# Substitutions in a minibinder against pyridoxamine 5'-phosphate oxidase

The target is pyridoxamine 5'-phosphate oxidase from Solirubrobacterales.

Target sequence: MDALPDWPEGTVTVLSTGAGDPHAIPVSTAVRRGDRALAFALALRRESLVRLRSDPRCAVTILAEGLSFTVHGRATVERELERIAVVRVDVDSISDHASLRFEIDAGVAWHWTSADAAEGDAETRSALRGRDDD

Starting binder sequence: QRFSRARRRIREFVDALVSGSLSDEELKEALEQAIYALFDEMGFAEPPSDEELHEALNELLSGLSPEEYAAWEAFVREHFADDEELQEFLRRRQ

Predicted structure:
């Protein structure tokens, strides 16, 4: 796999950071920025953001319908907004975990429990798209 | 129980605060680490809403004695005056 596939909006991914001890968090805002880039949002007080500022190397594991892969790359804070940082990952390599022995039937199912939470998510996703117009 | 890492760090901070075992600079770092742990345990990677943060901080602090809470509050007022999230929390409790 030399190019990122598409994945459904809201796919739960795992962001792993390597500044010191292993650290990982779930991320629901990962979006494809092209064949060799992705982006996501982190709250400004998120420990992953502090780690990425210290050591930009990271991994993002994506499990969704028909997809099982890990991106290895380097993170850059593309924009810092009032409450979030937009983080871009430039892909160094992709580990495709696909096998003839299994298929991934679905990613993690989840939903926002209020309209206010869904609206906040929509604003975050709009911020992620605001850098794509070139 | 929610926020297990943040609860552990806030207890460590409060114990150090009331015992006087750490400098103000060390105490500031310890409280910052507790807040980062709280955010790390709240939802996916997104920022919490103001209401969600208020509820989480109340839950985190609910185990403190009145004396411990007063010490925590005084420290936040003095050393985190420019932290709008913590100051807004204190204002909402008045």
């Amino acid at each position: 796999m030399d190019a990122l596939p598409d994945w459904p909006e809201g796919t739960v991914t795992v962001l792993s950071t390597g500044a010191g001890d292993p650290h990982a968090i779930p991320v629901s805002t990962a979006v494809r920025r092209g064949d060799r880039a992705l982006a996501f949002a982190l709250a400004l007080r998120r420990e992953s953001l502090v780690r990425l500022r210290s050591d930009p190397r990271c991994a993002v594991t994506i499990l969704a319908e028909g997809l099982s892969f890990t991106v290895h790359g380097r993170a850059t804070v593309e924009r810092e907004l009032e409450r979030i940082a937009v983080v871009r990952v430039d892909v160094d390599s992709i580990s495709d975990h696909a096998s003839l022995r299994f298929e991934i039937d679905a990613g993690v199912a989840w939903h926002w429990t209020s309209a206010d939470a869904a609206e906040g998510d929509a604003e975050t996703r709009s911020a992620l798209r605001g850098r794509d117009d070139d | 129980q929610r926020f297990s890492r943040a609860r552990r760090r806030i207890r460590e901070f409060v114990d150090a605060l009331v015992s006087g075992s750490l400098s103000d600079e060390e105490l500031k770092e310890a409280l910052e680490q507790a807040i980062y742990a709280l955010f790390d345990e709240m939802g996916f990677a997104e920022p919490p809403s103001d209401e969600e943060l208020h509820e989480a901080l109340n839950e985190l602090l609910s185990g403190l004695s009145p004396e411990e809470y007063a010490a925590w509050e005084a420290f936040v007022r003095e050393h985190f005056a420019d932290d709008e999230e913590l100051q807004e929390f204190l204002r909402r409790r008045q």

Every structure here, and every verdict on how a substitution affects binding, is computed rather than measured.

## Round 1: F39E, H54F and L64I

Binder F39, on helix 2, rests against target R45 and hydrogen-bonds through its backbone to target R46. Binder H54 and L64 make no lasting contact with the target.

Predicted affinity falls, and the starting design is kept. The variant has no reliable modelled placement, so its contacts are unknown. Glutamate looks like a natural partner for arginine, but an aromatic ring offers a broad face for arginine to lie against. Losing that face is a plausible cause, although the other substitutions may contribute.

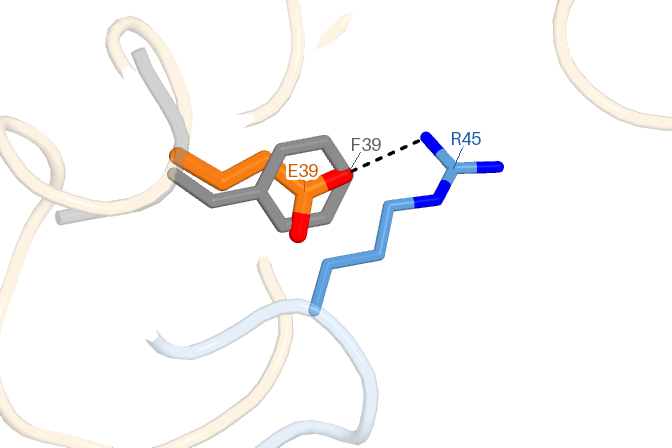
F39E beside target R45, with the old side chain in gray, the new one in orange and the target in blue. These views use one predicted model apiece and draw its polar contacts as dashes; the discussion ignores those that don't recur across predictions.

## Round 2: M42Y and P47A

Both positions lie in the binder loop after helix 2. The backbone of M42 hydrogen-bonds to target R46, and P47 nestles against target A43, R83 and I84.

Predicted binding is weaker than for the starting design, and no dependable complex emerges. Alanine may be too small to cover the patch under the proline, or tyrosine may fit the loop poorly.

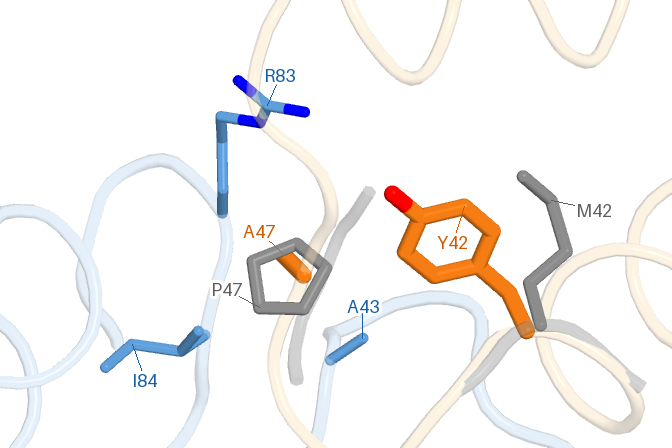
P47A and M42Y, with target A43, R83 and I84.

## Round 3: F39W and E46S

The binder's ring against target R45 grows larger, while binder E46, a loop residue whose backbone hydrogen-bonds to target R46, shrinks to serine.

Computed binding goes down relative to the start, and the binder's position becomes uncertain. Tryptophan is still aromatic, so its bulk may be the difficulty, but an effect of the serine cannot be excluded.

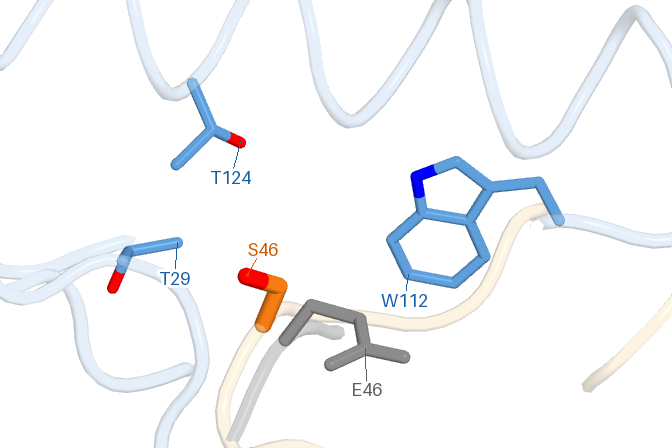
E46S, with target T29, W112 and T124.

## Round 4: E46F and A81P

Binder E46, with its backbone bond to target R46, becomes aromatic. Binder A81, in a later loop, has no regular partner on the target.

Predicted affinity is lower than at the start, with no trustworthy arrangement to inspect. Phenylalanine might crowd the interface loop, or proline, which restricts backbone angles, might distort the binder elsewhere.

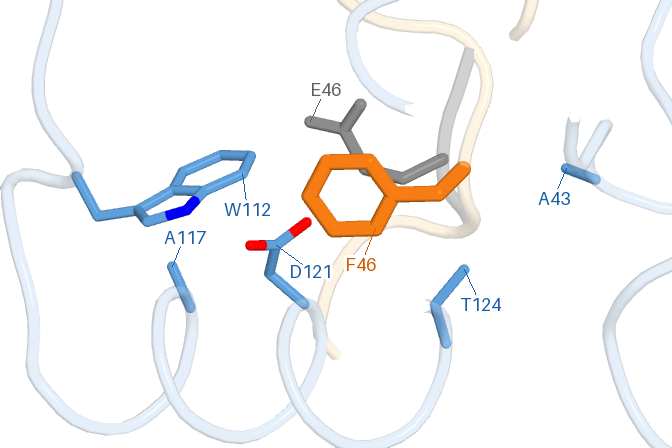
E46F, with target A43, W112, A117, D121 and T124.

## Round 5: F44Y and D83Y

Binder F44 reaches from its loop into a pocket lined by target V12, P26, S28 and W110, and its backbone hydrogen-bonds to target R46. Binder D83 forms a salt bridge with target R45.

Predicted affinity falls sharply, and the variant cannot be placed with confidence. Tyrosine's hydroxyl may be unwelcome in a largely nonpolar pocket, and D83Y removes the charge that the salt bridge needs. Either could account for the loss.

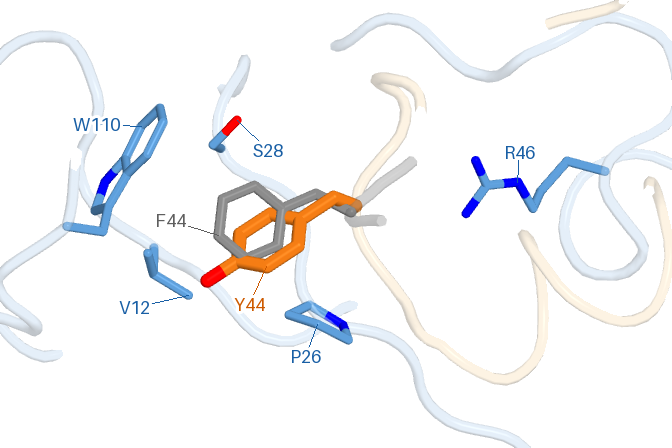
F44Y, with target V12, P26, S28, R46 and W110.

## Round 6: F39E and P47A

Two earlier substitutions now meet. Binder F39 covers target R45, while binder P47 touches target A43, R83 and I84.

Predicted binding is much weaker than for the starting design, and the complex is poorly defined. Stripping nonpolar surface from two separate contact points probably compounds the cost, although neither substitution has been tested alone.

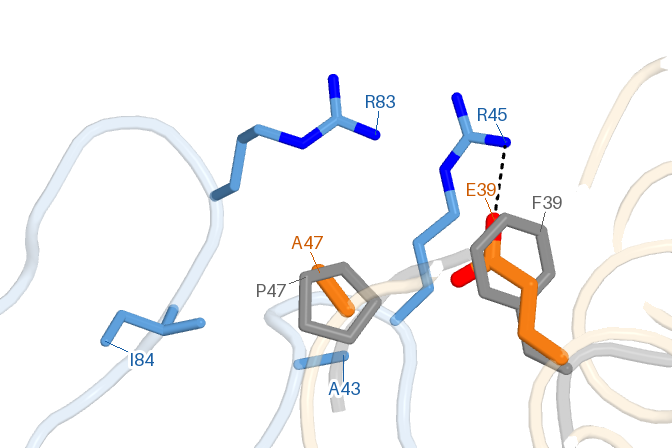
P47A and F39E, with target A43, R45, R83 and I84.

## Round 7: I10L, F39E and W72F

Glutamate again replaces the ring against target R45. It comes with conservative substitutions at binder I10 on helix 1 and W72 on helix 4, neither of which steadily touches the target.

Against the starting design, computed binding goes down. No clear binding mode appears. The resemblance to round 1 casts suspicion on F39E, though its companions could disturb the binder's own packing.

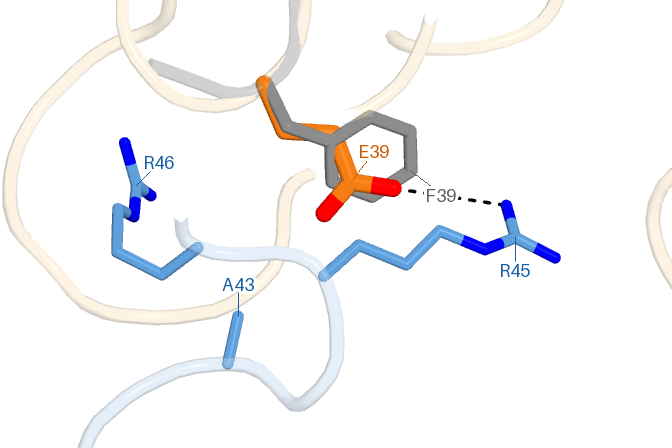
F39E, with target A43, R45 and R46.

## Round 8: E12D, F39E and E78R

Here the replacement of binder F39, the neighbor of target R45, accompanies changes to two charged binder residues without stable target contacts, E12 on helix 1 and E78 on helix 4.

Predicted affinity is again lower, and the placement is unreliable. F39E has now lost with varied partners, suggesting that a complementary charge cannot stand in for the ring.

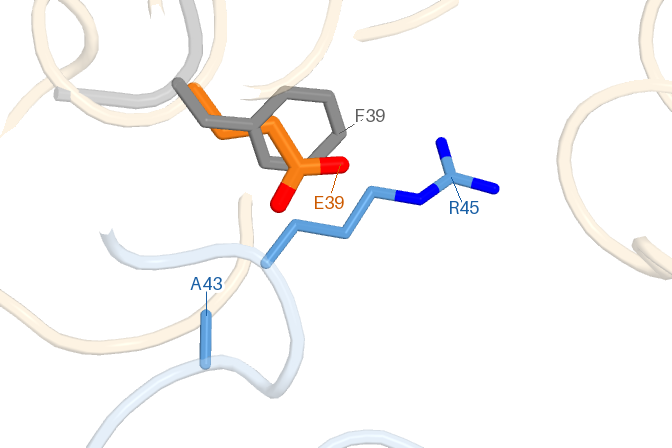
F39E, with target A43 and R45.

## Round 9: F44Q and S49E

Binder F44 occupies the pocket of target V12, P26, S28 and W110. Binder S49, farther along the loop, only grazes target R83.

Computed binding goes down steeply from the starting level, leaving no credible model of the interface. Glutamine is polar and flexible, a poor match for valine, proline and tryptophan walls, so F44Q is the likelier cause.

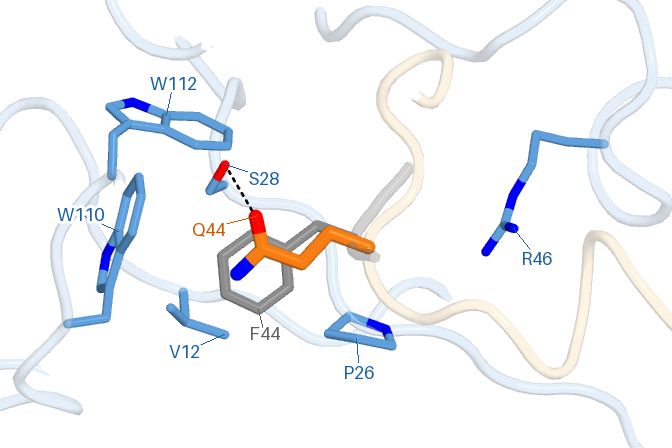
F44Q, with target V12, P26, S28, R46, W110 and W112.

## Round 10: F44P and E46G

Binder F44 and E46 both hydrogen-bond to target R46 through their backbones, and F44 also fills the pocket beside target W110.

Predicted binding is far weaker, so the starting design remains the best design so far. The variant's contacts cannot be read reliably, but proline lacks phenylalanine's reach and may bend the loop. Every replacement of F44 has accompanied a large loss, although always alongside another substitution.

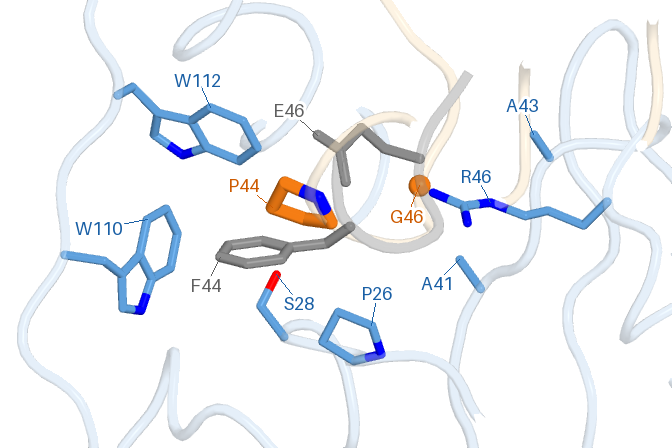
F44P and E46G, with target P26, S28, A41, A43, R46, W110 and W112.

## Round 11: F39Y and E46G

The ring of binder F39, against target R45, gains a hydroxyl. Binder E46, whose backbone bonds to target R46, loses its side chain.

Predicted affinity rises, and both substitutions are carried forward. Binder Y39 lies against both target R45 and R46, and binder Y39 and G46 retain their backbone bonds to target R46. Elsewhere, target E47 gains a salt bridge with binder R9 and a backbone-to-backbone hydrogen bond with binder Y36. Binder I35 loses its packing against target R45, and binder R5 comes near the similarly charged target R51.

Tyrosine preserves the aromatic face, while glycine may let the loop settle more comfortably. Their contributions are not separated, but the tolerance of E46G here points to F44P as the main problem in round 10.

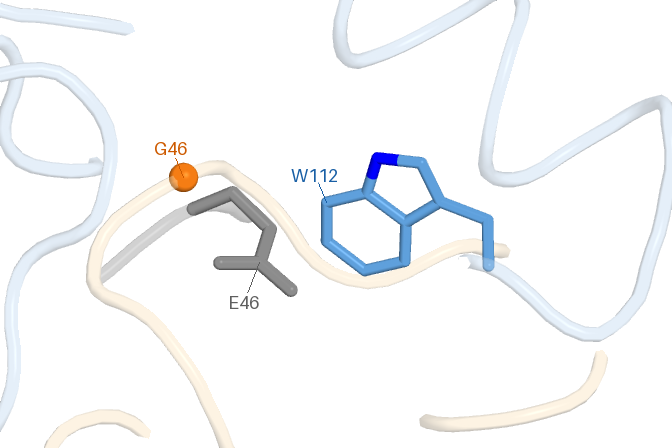
E46G, with target W112.

## Round 12: Y39E, G46N and P47A

In the new best design so far, binder Y39 contacts target R45 and R46, binder G46 bonds through its backbone to target R46, and binder P47 leans on target R83 and I84.

Predicted affinity is much lower, and the substitutions are dropped. There is no convincing complex to examine. As in round 6, the lost ring and the small residue at binder position 47 are likely contributors, and asparagine may also restrict the loop.

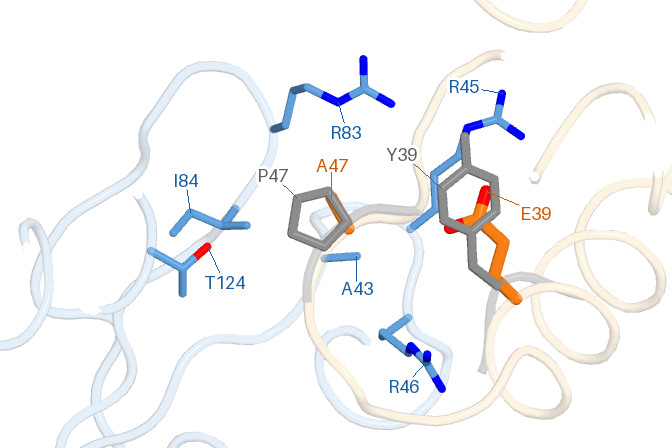
Y39E and P47A, with target A43, R45, R46, R83, I84 and T124.

## Round 13: R11Q, D24A and Q33D

Binder R11 sits on helix 1, and D24 and Q33 on helix 2. None has a persistent contact with the target.

Predicted binding is stronger than for the round 11 design, and all three join the best design so far. The new residues make no lasting target contacts either, so the interface does not explain the gain. An effect on helix stability or charge distribution is possible.

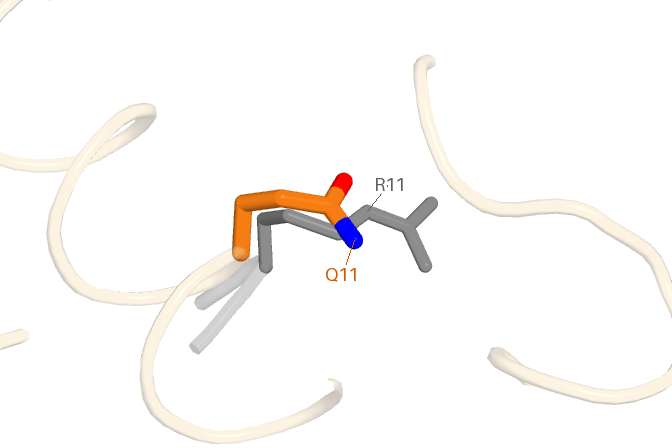
R11Q, with no target residue near enough to be drawn.

## Round 14: R5Y and E85Q

Binder R5, on helix 1, forms salt bridges with target D21 and E47 and lies against target H23, close to the positive target R51. Binder E85, on helix 5, pairs with target R45.

Computed binding goes down by a wide margin, and the round 13 design stands. Binder Y5 touches target H23 and E47 and hydrogen-bonds to the latter, while binder Q85 only brushes target R45 and R83. Binder M42 also loses its backbone bond to target R46. Neutral contacts apparently cannot replace the salt bridges, even though binder R9 no longer sits near the like charge of target R51.

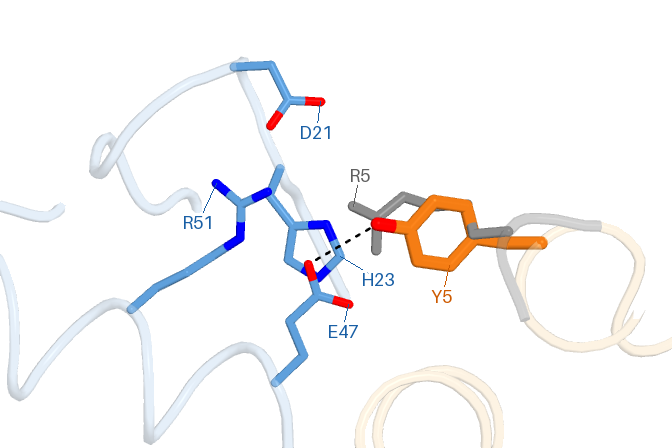
R5Y, with target D21, H23, E47 and R51.

## Round 15: Y39F and L53F

Binder Y39, against target R45 and R46, returns to phenylalanine. Binder L53, on helix 3, has no consistent target contact.

Predicted affinity is essentially unchanged, so the round 13 design is retained. Binder F39 makes the same contacts as the tyrosine, and F53 finds no steady partner on the target. Binder D50 gains a salt bridge with target R83, and binder R9 is no longer close to target R51. The ring seems to matter more than its hydroxyl, which hints, without proving it, that E46G contributed to the gain in round 11.

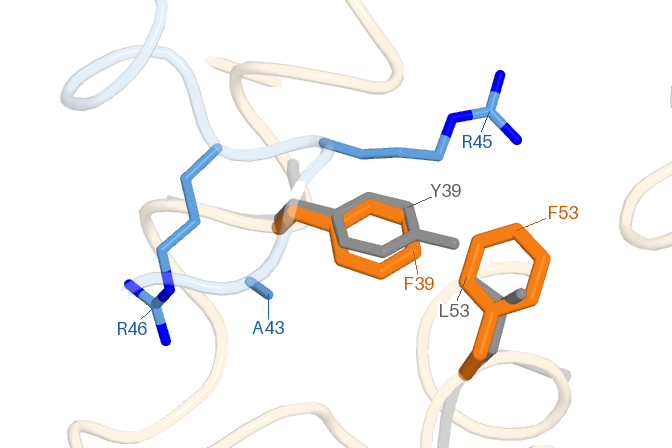
Y39F and L53F, with target A43, R45 and R46.

## Round 16: R5L and I35Q

Binder R5 bridges to target D21 and E47 and rests on target H23. Binder I35, on helix 2, now makes only glancing contact with target R45.

Predicted affinity falls far below that of the best design so far. Binder L5 scarcely reaches target H23 and E47, while binder Q35 remains marginal at target R45. Together with round 14, this suggests that arginine's length and positive charge are valuable at binder position 5.

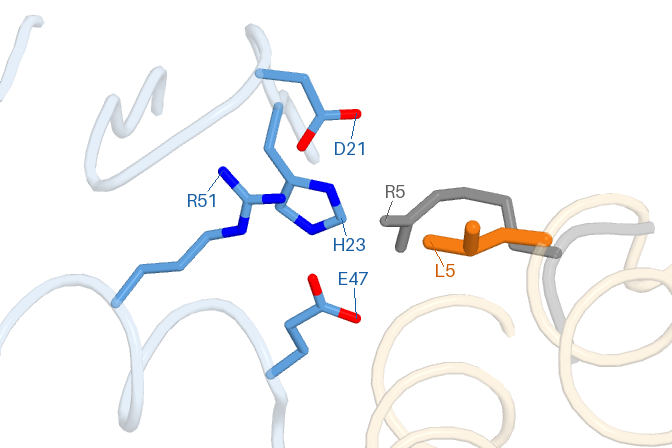
R5L, with target D21, H23, E47 and R51.

## Round 17: P47V and L53F

Binder P47 sits against target R83 and I84, whereas binder L53 lacks a stable contact with the target.

Computed binding goes up relative to the round 13 design, and both substitutions are kept. Binder V47 touches target A43 as well as R83 and I84, and binder E85 gains a salt bridge with target R83. Binder F53 still has no steady target contact. Since L53F brought no evident gain in round 15, valine is the likelier contributor. Its branched side chain may cover this patch better than proline or the smaller alanine.

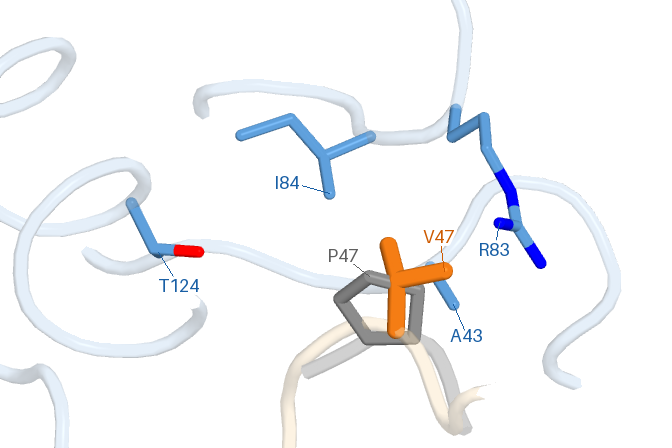
P47V, with target A43, R83, I84 and T124.

## The final design

The best design overall carries R11Q, D24A, Q33D, F39Y, E46G, P47V and L53F. Its predicted binding is far stronger than that of the starting design, and its interface is modelled with confidence.

Final binder sequence: QRFSRARRRIQEFVDALVSGSLSAEELKEALEDAIYALYDEMGFAGVPSDEEFHEALNELLSGLSPEEYAAWEAFVREHFADDEELQEFLRRRQ

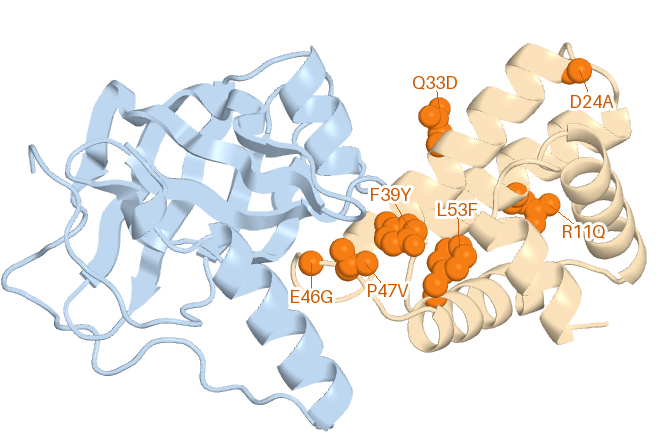
The whole final complex, with the target in pale blue, the binder in pale orange and side chains that differ from the start as orange spheres.

## What this target wants from a binder

The predictions favor a binder that surrounds target R45 and R46. Binder Y36 and Y39 lay aromatic rings against them, and the backbones of binder Y39, M42 and F44 hydrogen-bond to target R46. Acidic residues complete the arrangement: binder D40 pairs with target R46, binder D83 and E85 with target R45, and binder D50 and E85 with target R83. On helix 1 the favored charge is positive, with binder R5 reaching target D21 and E47, and binder R9 also reaching target E47.

Among the binder side chains tried, the predictions favor tyrosine or phenylalanine at position 39, phenylalanine at 44 for the pocket beside target W110, glycine at 46, and valine at 47 against target A43, R83 and I84. They disfavor glutamate or tryptophan at binder position 39, tyrosine, glutamine or proline at 44, alanine at 47, and loss of charge at 5, 83 or 85. Because substitutions always come in groups, these preferences are inferences, best supported where the pattern repeats at binder positions 5, 39, 44 and 47.